# Tuning a minibinder against a Niveibacterium HAD domain-containing protein

Target sequence: MILFLDYDGVLHPLNKKEAKFCRTDLLDAFLVEHPRIEVVLSTSWRQIFPLPALLDMLPSTIAERVIGTTPIFPSAAHEQPAGVREHECRTWLSRNGRGDAIWLALDDNPALFATPERVVLCDPLVGLTPETIDELRQRYRDDRVSEGYGIHF

Starting binder, 67 residues: MTEEEKLEEFKKYAKENNYKVPGIDEKLFRLGLKYLKNLPPEEQVEFLAEMITNEDIEETLVKWRKQ

In silico complex, binder last:
């Protein structure tokens, strides 16, 4: 499975009280439980920072699971039109030979996705919680029926 | 400006905006300076301070792209 990972409103709440990346422990534990999950970064931070810098912001246990970043489209990325992040995610899947892969996005902005069943939503004022991780676990279990390689050629 | 002078300006900005600067945010600020060397020093500080302390990074990205 490919997990598309946002930073803002996910790995930290959007408030002035808490540090950036203060919600990484729950994701770290989840990824340890699921060694076959590969991470692709969908964060807007990729528009400024190259992949090595984005990885330096993460705990090494999460950074080791990252295999790339979603593409940046000049006009669409600037204005954030509806569904734009899903288009970026699906474009990454297509370009990397993963068009048939099971994927989920972990994100805080539902307007950026046209397929809400593929998104585990965080409250941007809170970030990751045990409840959002439980939803992610449940969707991973539900998708396991289709996880056999080559079933969807 | 030295890296330490830039960090002190960031802390001043954060204080004026009621934002505490924990050790991880100092690490992020220093990391960001490595990638913004093409900007004037005061713009490096302003951009990173806005990115780290603002509630919506997209507003920061829009503002800085128009320059």
């Amino acid at each position: 499975m490919i997990l598309f990972l946002d930073y803002d409103g996910v790995l930290h709440p959007l408030n002035k009280k808490e540090a950036k990346f203060c919600r990484t422990d729950l994701l770290d534990a989840f990824l340890v439980e699921h060694p076959r999950i590969e991470v692709v970064l969908s964060t807007s931070w990729r528009q400024i920072f190259p992949l090595p810098a984005l990885l330096d912001m993460l705990p090494s246990t999460i950074a080791e699971r990252v295999i790339g970043t979603t593409p940046i489209f000049p006009s669409a990325a600037h204005e954030q039109p509806a569904g734009v992040r899903e288009h970026e995610c699906r474009t990454w899947l297509s370009r990397n030979g993963r068009g048939d892969a099971i994927w989920l996005a972990l994100d805080d902005n539902p307007a950026l996705f046209a397929t809400p069943e593929r998104v585990v939503l965080c409250d941007p004022l809170v970030g990751l919680t045990p409840e959002t991780i439980d939803e992610l676990r449940q969707r991973y279990r539900d998708d396991r029926v289709s996880e056999g390689y080559g079933i969807h050629f | 400006m030295t890296e330490e002078e830039k960090l002190e300006e960031f802390k001043k900005y954060a204080k004026e905006n009621n934002y505490k600067v924990p050790g991880i945010d100092e690490k992020l600020f220093r990391l960001g300076l490595k990638y913004l060397k093409n900007l004037p020093p005061e713009e490096q500080v302003e951009f990173l301070a806005e990115m780290i302390t603002n509630e919506d990074i997209e507003e920061t990205l829009v503002k800085w792209r128009k320059q």

The target is a HAD domain-containing protein from Niveibacterium, possibly just one domain of it. The site combines a lysine-rich loop, including K16, A19, K20 and F21, with a largely hydrophobic patch around W45, I48, F49 and M57. Target D8, S44, Q47, D56, H78 and Q80 add polar groups.

The binder has four helices. The end of helix 1 and the following loop meet the target's lysine-rich loop, helices 2 and 3 cover the hydrophobic patch, and helix 4 reaches from target D8 toward H78. All structures and outcomes here reflect how a computational prediction sees the interface, and none comes from an experiment.

## Round 1: P22K

Binder P22 sits in the loop before helix 2, against target A19. With lysine here, predicted binding is stronger, and P22K is carried forward.

K22 keeps the A19 contact and hydrogen-bonds to the backbone of target K17. Binder I24 also settles against target K20 and F21, and binder K27 bonds to the backbone of target D56. Replacing the rigid proline may let helix 2 seat better while supplying a hydrogen-bond donor.

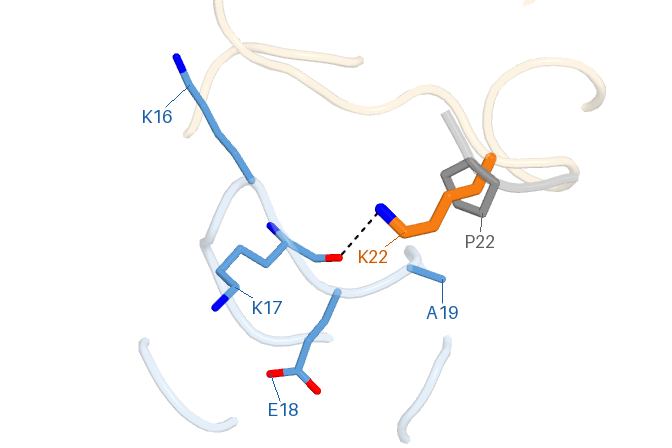
P22K beside target K16, K17, E18 and A19, with the old side chain gray, the new one orange and target residues blue. In every panel, a dashed line is a polar contact in that particular model; the text counts only contacts that most of the models share.

## Round 2: I52K

In helix 3, binder I52 lies against target K20 and hydrogen-bonds to it through the main chain. The lysine variant comes out far behind in the prediction and is dropped.

The binder can no longer be placed reliably, so there are no new contacts to read. A positive charge beside target K20 is plausibly repulsive, and losing the isoleucine may also loosen the binder's own packing.

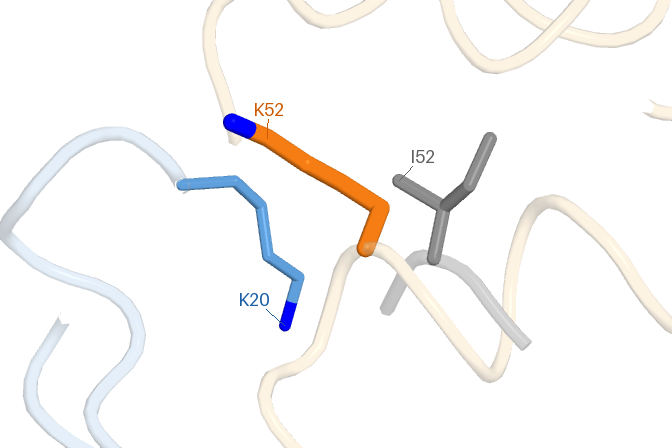
I52K with target K20.

## Round 3: N18Q

Binder N18, in the loop after helix 1, only grazes target K16. Lengthening it to glutamine is predicted to be harmless but no help, so N18 stays.

Q18 is just as marginal, which probably explains the tie. Farther off, binder R65 trades a hydrogen bond to target S75 for contact with A77.

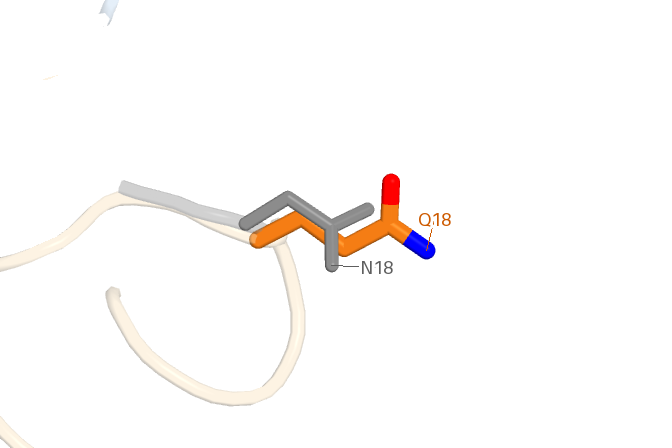
N18Q, with no target residue near enough to draw.

## Round 4: E55Y

Binder E55, in the loop between helices 3 and 4, brushes target L14, N15 and K16. Tyrosine leaves predicted binding about level with the best design so far and is not kept.

Y55 rests against those residues and target K20, and bonds to the backbone of target E18. However, the hydrogen bonds from binder N17 and K22 to the same loop disappear, so gains and losses may cancel.

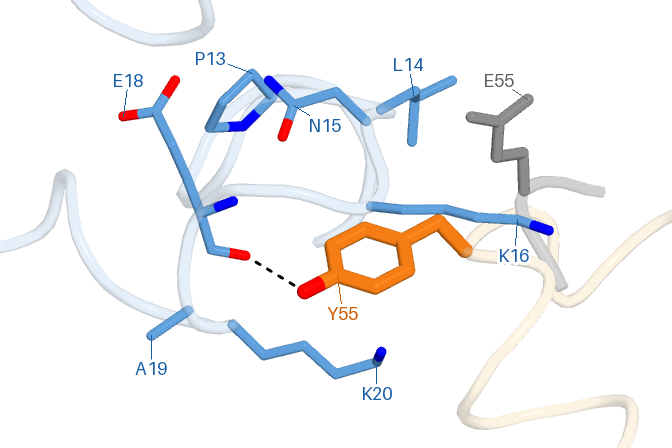
E55Y along target P13, L14, N15, K16, E18, A19 and K20.

## Round 5: R65H

Near the end of helix 4, binder R65 hydrogen-bonds to target Q47 and S75. Histidine makes little difference to the prediction, and arginine remains.

The shorter H65 loses those bonds and only just reaches Q47. They therefore seem dispensable, at least when another polar residue takes this place.

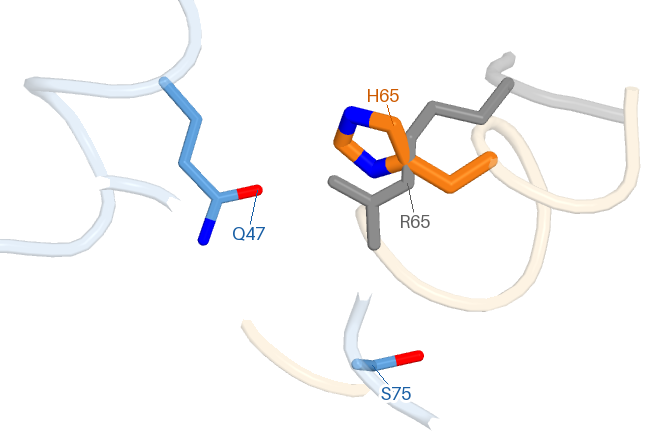
R65H with target Q47 and S75.

## Round 6: D25Q

Binder D25, early in helix 2, makes only glancing contact with target K20. On mutation to glutamine the modelled interface deteriorates, so D25 is retained.

Q25 skims target A19 and K20, while binder N17 and K22 lose their hydrogen bonds to that loop. The aspartate may attract K20 without close contact, or stabilize the start of its own helix, as acidic residues often do.

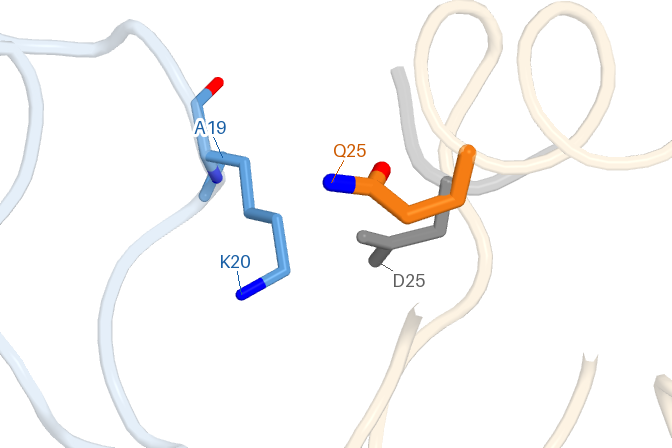
D25Q near target A19 and K20.

## Round 7: I24V

Binder I24 in helix 2 leans on target K20 and F21. Trimming it to valine is predicted to be neutral, and the mutation is set aside.

V24 touches target A19 and K20 and lets go of F21, with scattered adjustments elsewhere. A smaller hydrophobic side chain apparently serves equally well.

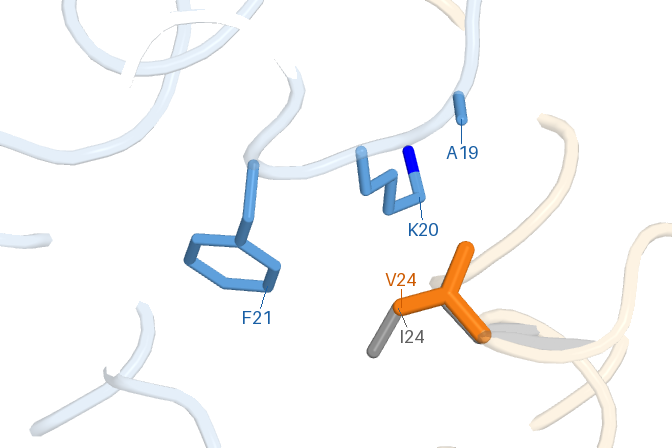
I24V with target A19, K20 and F21.

## Round 8: D56S

The binder's own D56, in the loop just before helix 4, has no lasting contact with the target. Serine comes out ahead in the prediction and joins P22K in the best design so far.

S56 sits against target D8, suggesting that removing a negative charge relieves repulsion between the aspartates. Binder L28 gains target W45, binder M51 gains target F49, and binder E55 gains target K16, although binder N17 and K22 lose their hydrogen bonds to the lysine-rich loop.

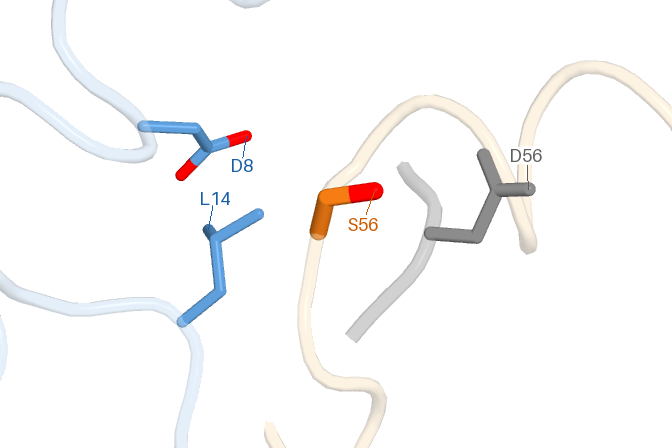
Binder D56S beside target D8 and L14.

## Round 9: E9A

Binder E9 in helix 1 makes no persistent target contact. With alanine, predicted binding is essentially unchanged, so glutamate stays.

A9 does not engage the target either, as expected for a position away from the site. A hydrogen bond appears between binder E58 and target Q80, without evident benefit.

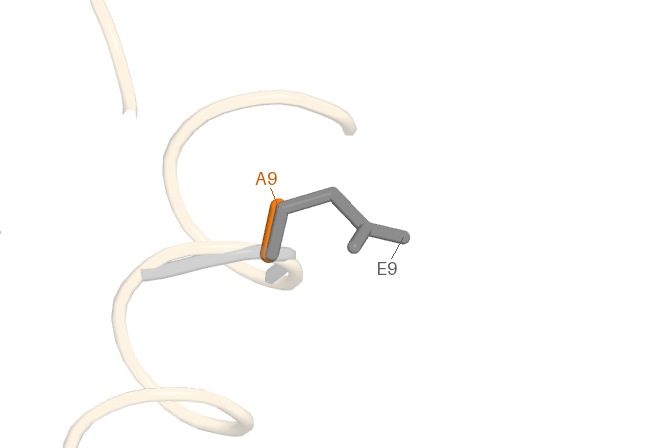
E9A, with no target residue within drawing distance.

## Round 10: D25V

Binder D25 still lies at the fringe of target K20, and this time it becomes valine. The mutation is predicted to be very harmful and is discarded.

V25 hardly reaches target A19, and binder K22 comes away from target E18 and A19. Valine removes the charge, as glutamine does, and its branched side chain may also suit the helix poorly.

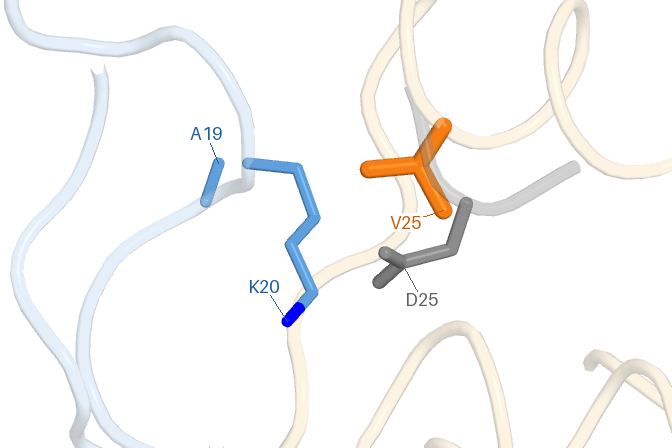
D25V near target A19 and K20.

## Round 11: D25Y

Next, tyrosine replaces binder D25 and its faint contact with target K20. Predicted binding is much weaker, and aspartate stays.

Y25 does lie against K20, but the backbone hydrogen bond from binder I52 to that lysine is lost, and binder K22 again leaves target E18 and A19. With amide, aliphatic and aromatic replacements all behind, the likeliest explanation is a need for the short, acidic side chain.

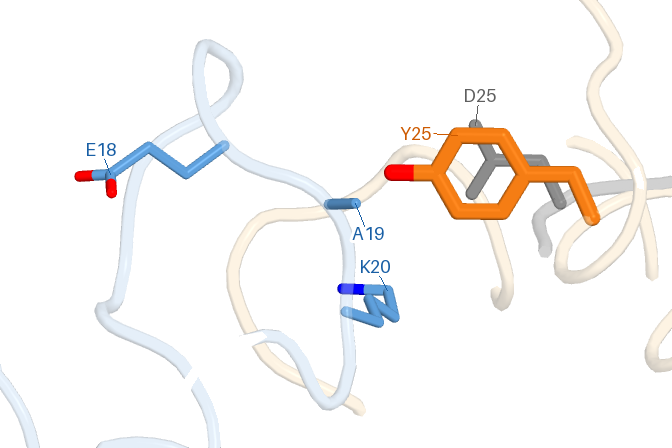
D25Y with target E18, A19 and K20.

## Round 12: I24Y

Binder I24 now contacts target A19 and F21. Enlarging it to tyrosine produces a tie in the prediction, so isoleucine is retained.

Y24 keeps F21 and hydrogen-bonds to the backbone of target M57, while binder K22 bonds to the backbone of target K16. Binder K27 and I52 lose their bonds to target D56 and K20, respectively. The position seems to accommodate a ring by exchanging one set of interactions for another.

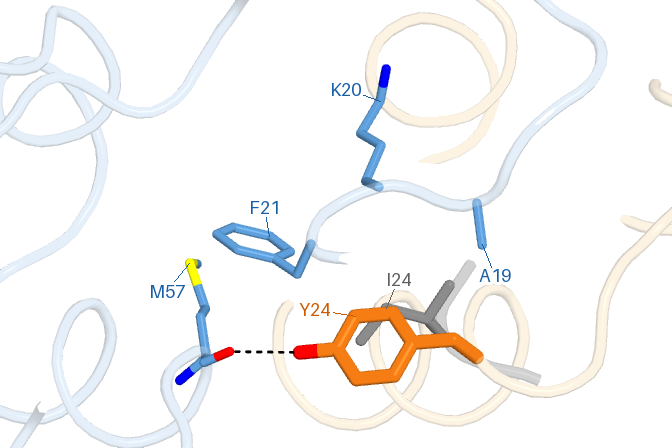
I24Y among target A19, K20, F21 and M57.

## Round 13: E55T

In the best design so far, binder E55 rests on target L14 and K16. The modelled interface holds steady with threonine, which is not adopted.

T55 touches both residues and target N15. Together with the tyrosine result, this suggests that neither charge nor size matters much here.

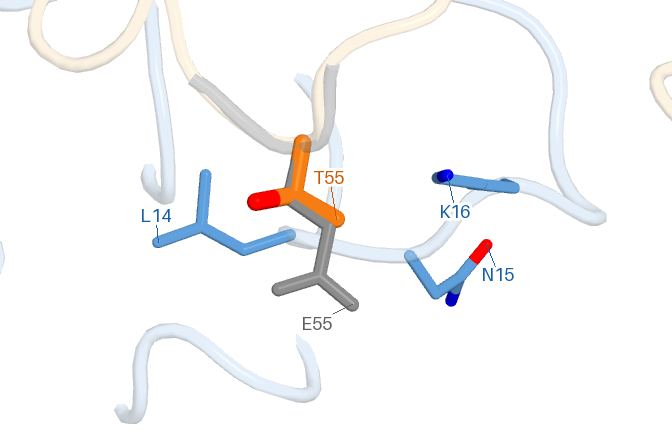
E55T beside target L14, N15 and K16.

## Round 14: S56H

Binder S56, against target D8, becomes histidine. This variant falls behind in the prediction, and serine is kept.

H56 has no stable target contact, and neighboring binder I57 loses both its backbone hydrogen bond to target D8 and its contact with target S44. Avoiding a negative charge is apparently not enough, and the residue probably also needs to be small.

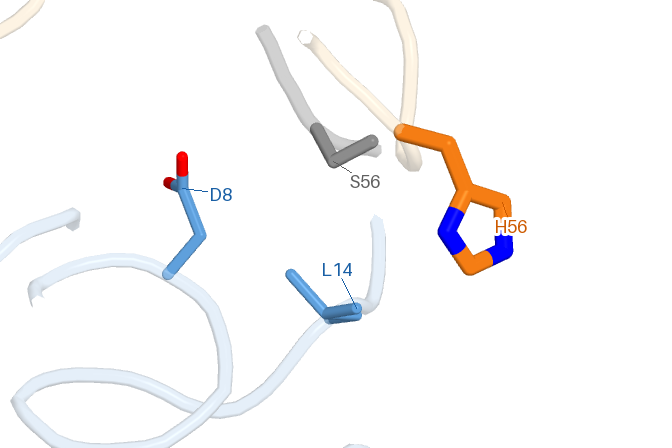
S56H with target D8 and L14.

## Round 15: R65I

Binder R65 at this stage hydrogen-bonds to target Q47. Isoleucine is predicted to be harmful, so arginine stays.

I65 lies against target A77 and H78 instead, while binder E55 loses target K16 and binder I57 loses its backbone bond to target D8. Histidine gives up the Q47 bond without penalty, so that loss alone is a poor explanation. A branched, nonpolar residue may instead shift how helix 4 sits.

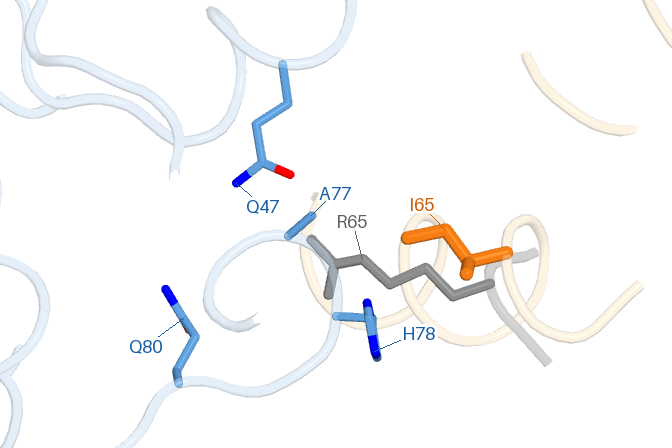
R65I with target Q47, A77, H78 and Q80.

## Round 16: L28K

Binder L28 in helix 2 nestles among target K20, F21, W45 and M57. With lysine, the modelled interface deteriorates sharply, and the mutation is rejected.

The prediction finds no trustworthy arrangement of the complex. The likely cause is the cost of burying a charge in a hydrophobic pocket, next to a target lysine.

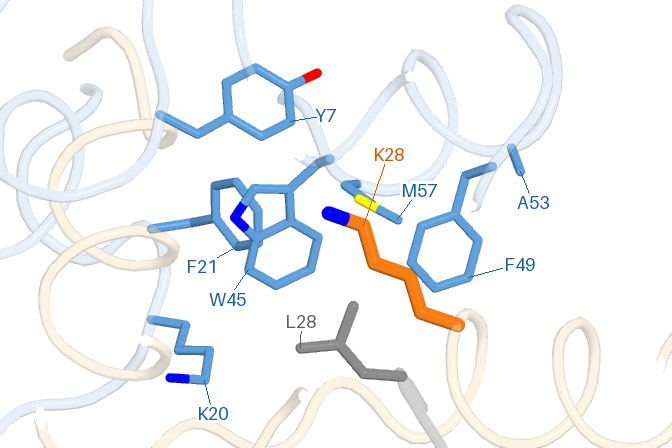
L28K, laid onto the earlier design's pose, with target Y7, K20, F21, W45, F49, A53 and M57.

## Round 17: L31I

One turn along helix 2, binder L31 contacts target A53 and M57. Its isomer isoleucine is predicted to be helpful and is carried forward.

I31 keeps both contacts and adds target D56. Binder Y35 now hydrogen-bonds to that aspartate and touches target P52, and binder K22 bonds to the backbone of target K16. Moving the branch point may improve the helix's fit while preserving its hydrophobic face.

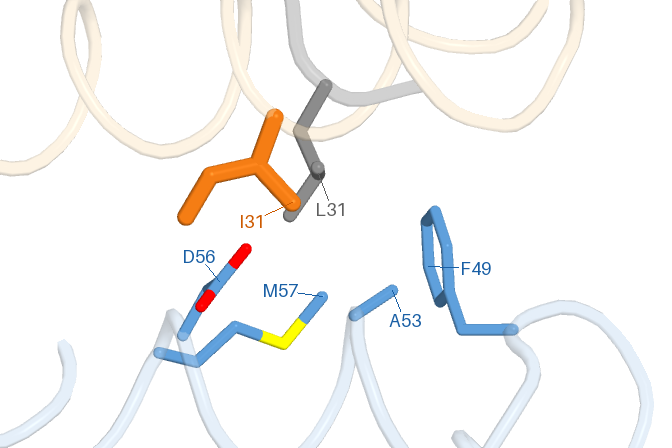
L31I against target F49, A53, D56 and M57.

## The final design and what this target wants

The best design overall carries P22K, D56S and L31I. Its predicted binding is much stronger than that of the starting binder, and its interface is modelled with confidence.

Final sequence: MTEEEKLEEFKKYAKENNYKVKGIDEKLFRIGLKYLKNLPPEEQVEFLAEMITNESIEETLVKWRKQ

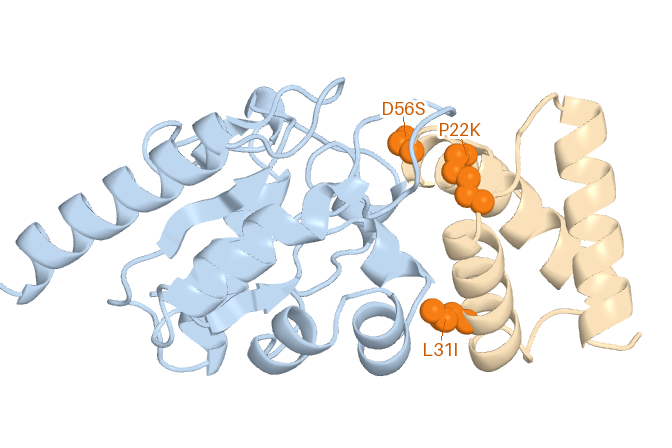
The whole final complex, with the target pale blue, the binder pale orange and the side chains changed by P22K, L31I and D56S as orange spheres.

The predictions favor a hydrophobic face on helix 2, with binder L28 against target F21, W45 and M57, and isoleucine over leucine at binder position 31. Binder Y35, F47, M51, I57 and L61 extend that surface, and binder E58 bonds to target S44, though none of these is tested by mutation.

Along the target's lysine-rich loop, they favor lysine over proline at binder position 22, hydrophobic I52 with its backbone bonded to target K20, and aspartate at binder position 25, despite its scant contact. Facing target D8, binder position 56 does best with small, neutral serine. Binder position 65 accepts polar arginine or histidine, while positions 9, 18, 24 and 55 tolerate the replacements tried without gaining from them.

The choices to avoid in the binder, according to the predictions, are lysine at 28 or 52, loss of the aspartate at 25, an acidic or bulky residue at 56, and isoleucine at 65. Extra contact alone does not reliably strengthen predicted binding, and a match of charge and shape to the local surface appears to count for more.